The target is a DUF4352 domain-containing protein from Streptomyces.

Target sequence: MRGTTASLCLATALLLATGVTGCSDDGEDPPLEIGTTVTRELEGGGKAAYTLKSVIDPAEMKPGELGPLLEGGSWAALELSFENVGEKDIEERPLHRTAVGPREGEKPLGTTATDFEPVQGPALPQVVRLKPGESVEGFLVMEVGRPGPVIGTVTYSPGRSGDIVWQVD

Starting minibinder sequence: MKNEKMKFPIFIKFNDDGKESEVDGEITKEIYELLKKGLKKAKDFEDIKKLAEEIQKLIDEQQ

Backbone model:
Amino acid sequence: MRGTTASLCLATALLLATGVTGCSDDGEDPPLEIGTTVTRELEGGGKAAYTLKSVIDPAEMKPGELGPLLEGGSWAALELSFENVGEKDIEERPLHRTAVGPREGEKPLGTTATDFEPVQGPALPQVVRLKPGESVEGFLVMEVGRPGPVIGTVTYSPGRSGDIVWQVD
Amino acid sequence: MKNEKMKFPIFIKFNDDGKESEVDGEITKEIYELLKKGLKKAKDFEDIKKLAEEIQKLIDEQQ
């Protein structure tokens, strides 16, 4: 029997703005809407802009693809955009650094990330390398452990600069 | 000409209350089905961790 719950990432962000005094820019950002671009300064001096452009939940895959790994699971497709807005080369890893969370109050999601292509467009590569001024966008396919729509949040983790969390609505 | 099996890139991250395990690499249909069967049988995170390690070895053996 598992003695632990995997219900993380819940409900942290509720409160915007009550009485923030003294220019304290703490590490917990308010929830972002889909389409919002966030810029991060990266370790090593690079600088990147990240956008969750859309979430297709559930998503449709091309005929003949493998079925879901999780029994009762479904596919979702996340459209992500990365842009190098600094002066140094940067590297991003969509498959390794992206996570999804459940809607508020719902059970945790088992998830996987794959390089499968949804019908909507091309997949992002596992590794994204961008020179200054370059950008890329495309889809990351996630399997979720129950039929969609079920995704409440999308998180990208660029490293020490802090996680970026979008609310899916 | 050798009959090669189709491979897919895959990254799987399992989370349970701060514990993590992962499978990373190119996977064949056969290995995918083994992973699927193992997940049905897994009862706790230790089972998942062992399964992930076994699947990773199979992936590594196939390049």
């Amino acid at each position: 029997m598992r003695g632990t719950t995997a219900s993380l990432c819940l409900a942290t962000a509720l409160l915007l703005a009550t009485g923030v005094t003294g220019c304290s820019d703490d590490g917990e950002d308010p929830p972002l809407e889909i389409g919002t671009t966030v810029t991060r300064e990266l370790e090593g001096g690079g600088k990147a802009a990240y956008t969750l452009k859309s979430v297709i939940d559930p998503a449709e895959m091309k005929p003949g693809e493998l079925g879901p790994l999780l029994e009762g699971g479904s596919w979702a497709a996340l459209e992500l955009s990365f842009e190098n807005v600094g002066e140094k080369d940067i590297e991003e890893r969509p498959l390794h650094r992206t996570a999804v969370g459940p809607r508020e109050g719902e059970k945790p999601l088992g998830t996987t990330a794959t390089d499968f292509e949804p019908v909507q467009g091309p997949a992002l590569p596992q590794v994204v390398r961008l020179k200054p001024g370059e950008s890329v966008e495309g889809f990351l396919v996630m399997e979720v452990g129950r039929p969609g729509p079920v995704i409440g949040t999308v998180t990208y983790s660029p490293g020490r600069s802090g996680d970026i969390v979008w609310q899916v609505d | 000409m050798k009959n090669e099996k189709m491979k897919f890139p895959i990254f799987i991250k399992f989370n349970d209350d701060g514990k993590e395990s992962e499978v990373d690499g190119e996977i064949t249909k056969e290995i995918y089905e083994l992973l699927k069967k193992g997940l049905k049988k897994a009862k706790d995170f230790e089972d998942i961790k062992k399964l992930a390690e076994e699947i990773q070895k199979l992936i590594d053996e196939q390049q």

All structures and binding outcomes described here are computational predictions, not measurements.

## Design 1: Y32L and K36I

With Y32L and K36I in its first helix, the binder underperforms the starting sequence in silico. Originally, Y32 lies against target L66 and L69 and hydrogen-bonds to the G67 backbone, while K36 meets L69 and bonds to the P68 backbone. Aliphatic side chains cannot make these bonds, which may explain why the variant has no reliable placement. The starting sequence remains the current lead.

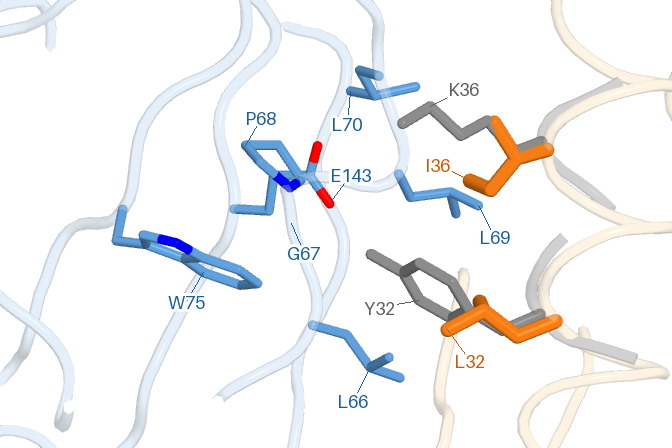
Y32L and K36I are overlaid on the earlier pose near target L66, G67, P68 and L69, with old side chains gray, new ones orange and target residues blue. In every panel, a dashed line is a polar contact in that particular model; only those that persist from model to model count as bonds in the text.

## Design 2: F8L and L35W

The replacements F8L and L35W are predicted to impair binding. In the current lead, F8 on the first strand contacts target L66 and F116, and helical L35 contacts target L69. Leucine may underfill the first site or tryptophan crowd the second, but the modelled complex is too uncertain to tell.

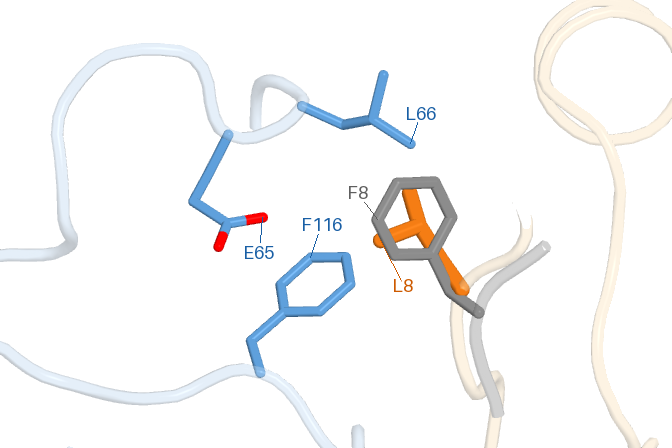
F8L is superimposed on the earlier pose beside target E65, L66 and F116.

## Design 3: D16R and L39Y

Combining D16R with L39Y leaves predicted binding about the same, and neither is kept. Strand position 16 has no persistent target contact with either side chain. Helix position 39 exchanges target L69 for L70. As the binder shifts, F8 reaches target E65 and F14 reaches target L69 and T112, but F11 loses its backbone hydrogen bond to target A113. These gains and losses may cancel.

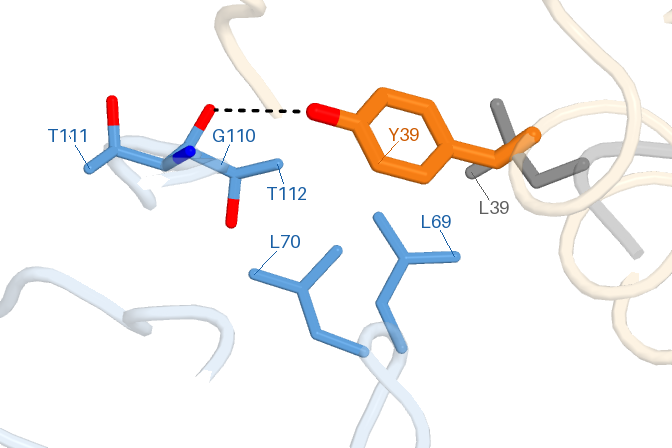
L39Y is shown with target L69, L70 and T112.

## Design 4: K13Q and Y32L

The modelled interface deteriorates with K13Q and Y32L, and no dependable binding geometry emerges. Binder K13, on the first strand, only grazes target H96 and T111, whereas Y32 supplies both packing and a hydrogen bond. Losing the tyrosine is the likelier cause, although the replacements are not tested separately.

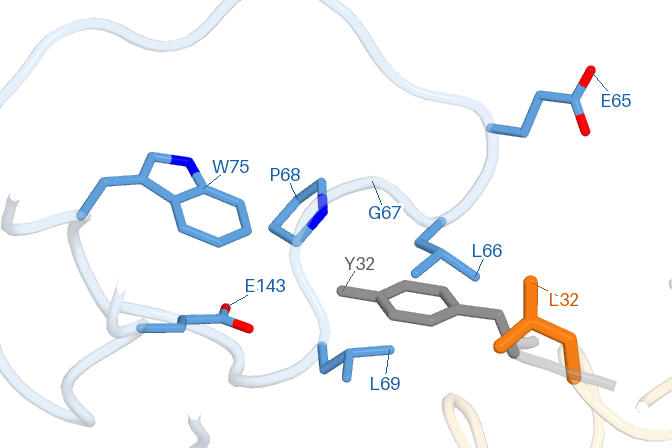
Y32L appears beside target L66, G67 and L69.

## Design 5: Y32R and L39W

A helix carrying Y32R and L39W underperforms the current lead in silico. Both original residues touch target L69, and the variant cannot be positioned with confidence. Arginine brings charge to a leucine-rich surface and tryptophan adds considerable bulk, so either could disturb the fit.

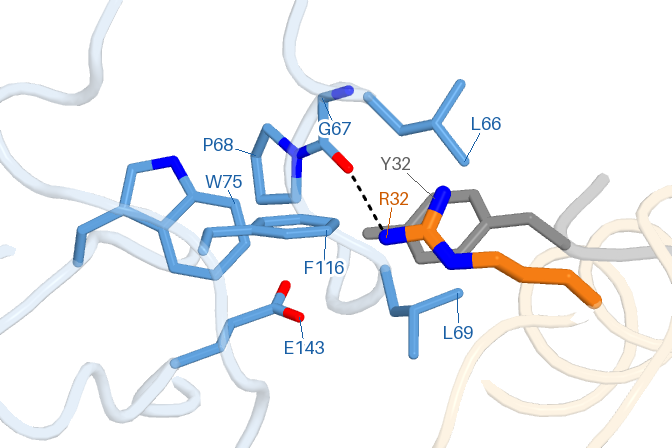
Y32R is drawn with target L66, G67, L69 and F116.

## Design 6: D16N and Y32K

Together, D16N and Y32K are predicted to impair binding, leaving the binder's placement unresolved. Because D16 has no stable partner on the target, suspicion falls on position 32. A flexible, charged lysine is probably a poor substitute for an aromatic ring against target L66 and L69.

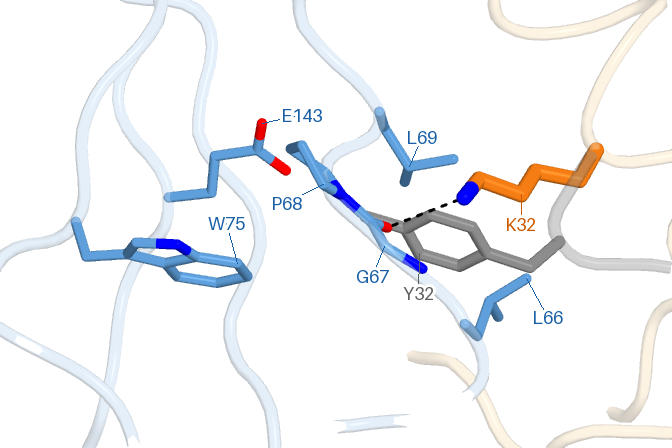
Y32K is shown near target L66, G67 and L69.

## Design 7: P9I and L35R

When P9I and L35R are introduced, the modelled interface deteriorates. Binder P9, on the first strand, lightly brushes target T114, D115 and Q126, while L35 rests against target L69. The new contacts cannot be assigned reliably. Placing a charge beside that leucine may be costly, as may removing proline's backbone constraint.

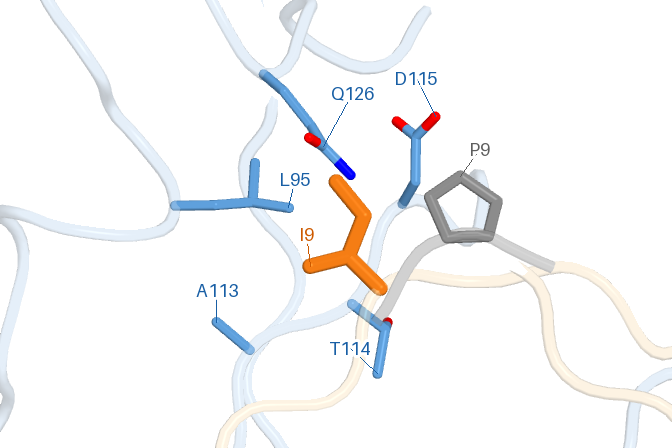
P9I is laid over the earlier pose near target T114, D115 and Q126.

## Design 8: Y32Q and L35E

The pair Y32Q and L35E underperforms in silico and yields no trustworthy complex. Both replacements put polar groups on the helix face that covers target L66 and L69. Shielding such groups from water without supplying hydrogen-bond partners is generally unfavorable, a plausible explanation here.

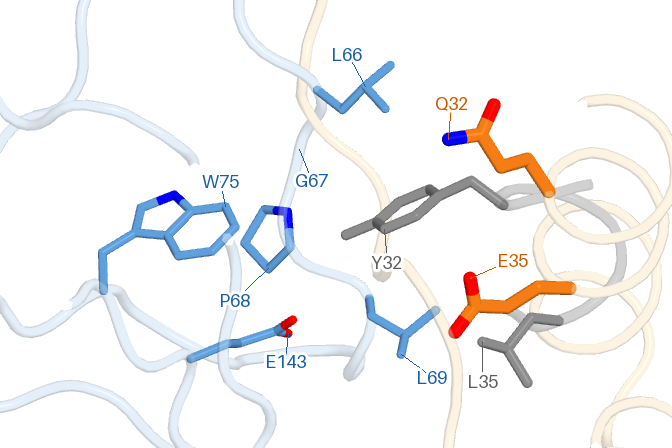
Y32Q and L35E are overlaid on the earlier pose beside target L66, G67 and L69.

## Design 9: I10V and Y32N

With I10V and Y32N, the binder performs comparably in silico, and the current lead stands. Shortening strand residue 10 trades packing against target T114 for a marginal contact with L66. Binder N32 still touches target L66 and hydrogen-bonds to its backbone instead of that of G67.

The binder shifts, losing the backbone bond between F11 and target A113, while F8 and K29 reach target E65, the latter with a salt bridge. Tyrosine is thus not indispensable at position 32, perhaps because the new contacts compensate.

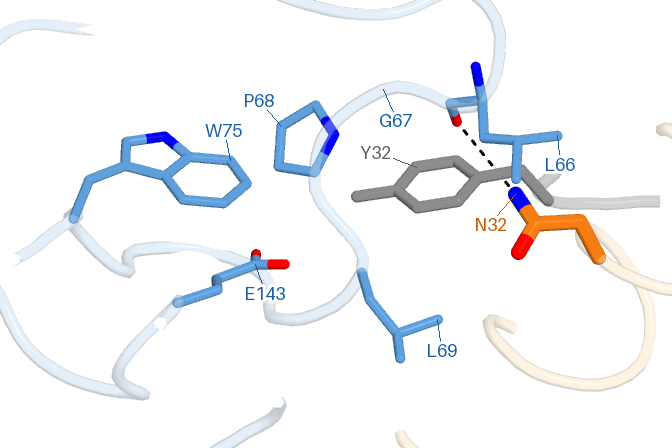
Y32N is displayed with target L66, G67 and L69.

## Design 10: I10L and L35N

The replacements I10L and L35N are predicted to impair binding. The original residues contact target T114 and L69, respectively, but the variant's arrangement is uncertain. Leucine lacks the beta branching that suits isoleucine to a strand, and asparagine offers L69 little nonpolar surface. Either effect could contribute.

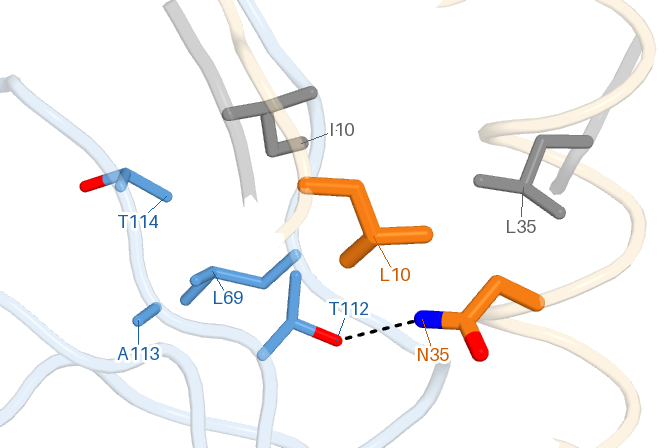
I10L and L35N appear with target L69, T112 and T114.

## Design 11: F11K and K36Y

On introducing F11K and K36Y, the modelled interface deteriorates and no credible placement remains. In the current lead, F11 leans against target H96 and pairs its backbone with A113. Lysine could keep that backbone bond but loses the ring's packing, while tyrosine at 36 may not reproduce the bond to target P68.

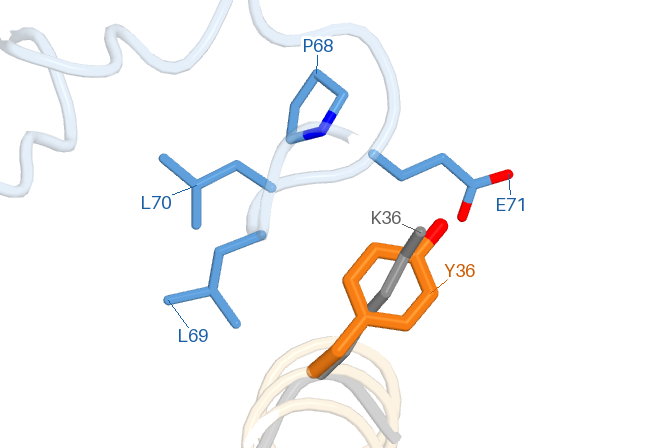
K36Y is superimposed on the earlier pose near target P68, L69, L70 and E71.

## Design 12: P9G and L35F

The design carrying P9G and L35F outperforms the starting sequence in silico and becomes the current lead. Where proline made only glancing contacts, G9 hydrogen-bonds through its backbone to target D115. F35 keeps the contact with target L69 and presents a larger nonpolar face.

The binder also moves: E26 gains a hydrogen bond to target Q126 and Y32 reaches target F116, while K40 loses its packing and salt bridge with target E71. Better strand pairing, better helix packing or both could account for the gain.

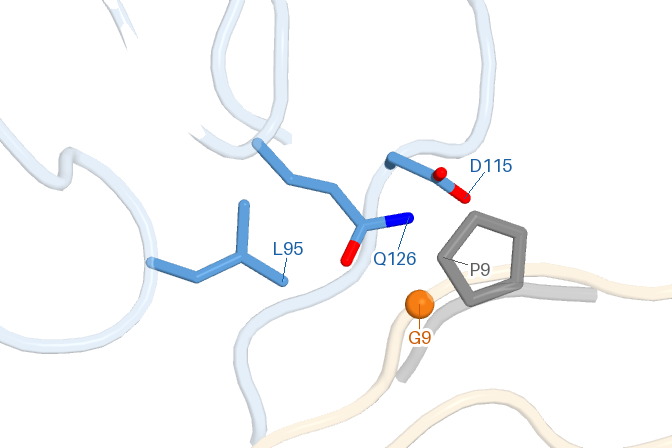
P9G is shown beside target L95, D115 and Q126.

## Design 13: K29L and K36F

Adding K29L and K36F to the new lead is predicted to impair binding severely, with no well-defined complex. These helical lysines lie against target L66 and L69, respectively. Lysine can cover a leucine with its methylene chain while leaving its charge in water, an arrangement that wholly nonpolar replacements may fail to match.

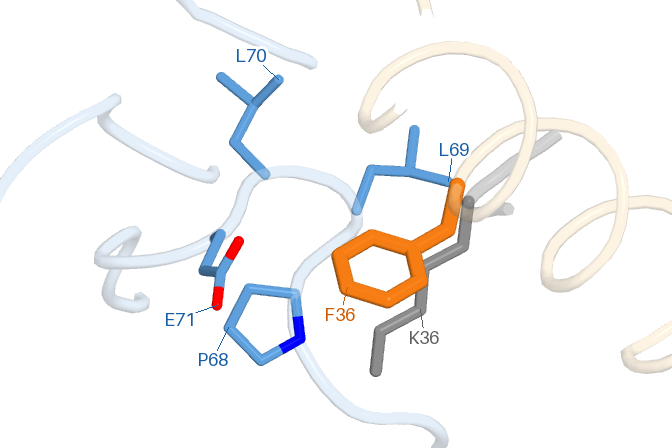
K36F is laid over the earlier pose beside target P68, L69, L70 and E71.

## Design 14: F11L and I12A

With F11L and I12A on the first strand, the modelled interface improves, and both are carried forward. The smaller residues retain their predecessors' partners: L11 contacts target L95 and H96 and bonds to the A113 backbone, and A12 contacts target T112.

Elsewhere, binder L39 reaches target L70 and K40 recovers its packing and salt bridge with E71, although Y32 loses a hydrogen bond that the previous lead makes to the target L69 backbone. Less bulk on the strand may let the helix settle more closely.

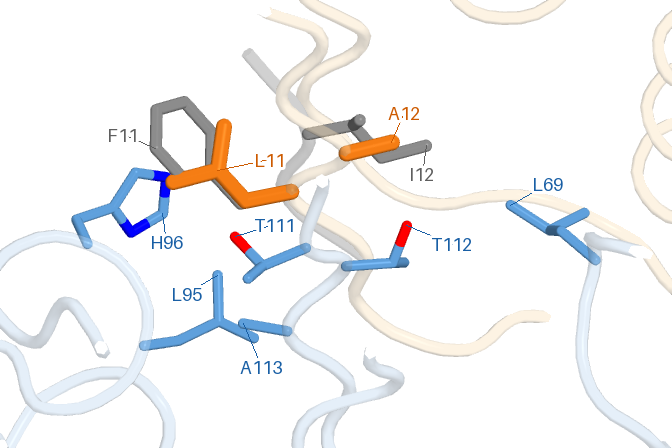
F11L and I12A are drawn with target L95, H96, T112 and A113.

## Design 15: L11E and K40D

The acidic replacements L11E and K40D underperform the current lead by a wide margin in silico. The variant has no reliable geometry, so explanations rest on the old contacts. Glutamate would put a charge against target L95, next to the paired backbones, and aspartate would turn the attraction to target E71 into repulsion.

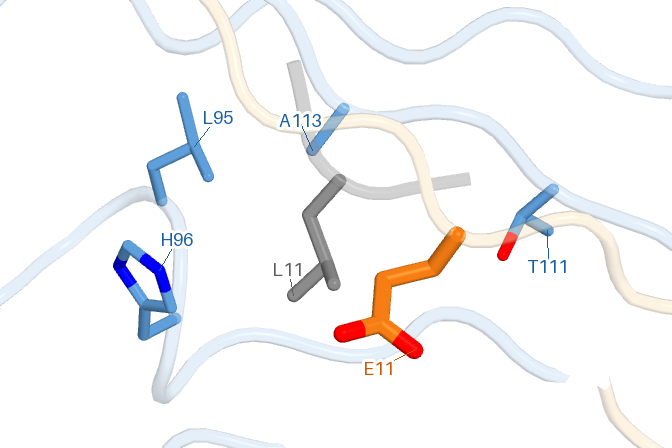
L11E is overlaid on the earlier pose near target L95, H96 and A113.

## Design 16: M6K and G9P

Together, M6K and G9P are predicted to improve binding, and both are kept. Loop position 6 makes no lasting target contact before or after. The restored P9 gives up glycine's bonds to target D115, but nestles against L95, D115 and Q126 and hydrogen-bonds through its backbone to T114. Binder N15 gains a bond to the target L109 backbone. Proline engages more fully than in the starting sequence, suggesting that its value depends on the surrounding residues, though a contribution from M6K cannot be excluded.

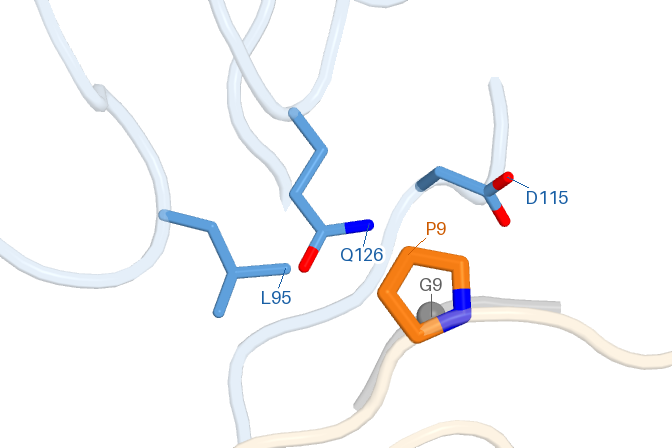
G9P is shown with target L95, D115 and Q126.

## What the predictions favor

Design 16 is the best of the series and far outperforms the starting sequence in silico, with a confidently modelled interface. It differs from the start by M6K, F11L, I12A and L35F.

Final sequence: MKNEKKKFPILAKFNDDGKESEVDGEITKEIYELFKKGLKKAKDFEDIKKLAEEIQKLIDEQQ

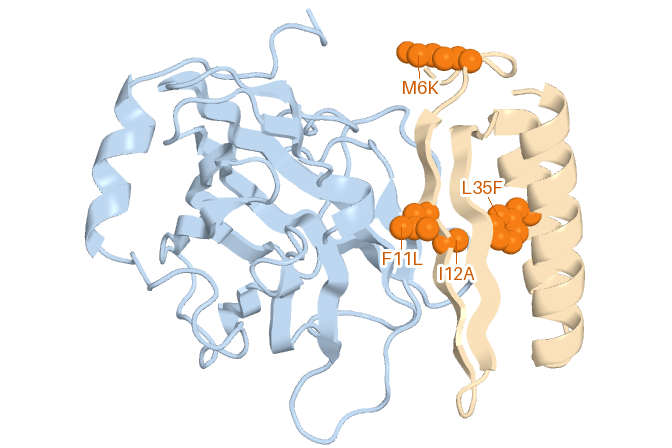
The final complex shows the target in pale blue, the binder in pale orange and side chains that differ from the start as orange spheres.

The predictions favor a binder that pairs a strand with the target's strand and lays a helix across its leucine-rich loop. Binder L11 and K13 make backbone bonds to target A113 and T111. Around them, the preferred side chains are an aromatic at 8 for target L66 and F116, proline at 9 and leucine at 11 near target L95, and isoleucine at 10 with a small residue at 12 against target T112. Binder K2, N15, D24 and E26 add polar links to target E65, L109, H96 and Q126, respectively.

On the helix, the favored arrangement surrounds target L69 with aromatics at 32 and 35 and leucine at 39, with Y32 also bonding to the target G67 backbone. Lysines at 29 and 36 cover target L66 and L69, and a positive charge at 40 complements target E71.

The predictions disfavor designs with charge at 11, polar residues or tryptophan at 35, an acid at 40, nonpolar replacements for K29 and K36, or most tested replacements of Y32. Because every design changes two positions, these preferences describe combinations more securely than individual residues.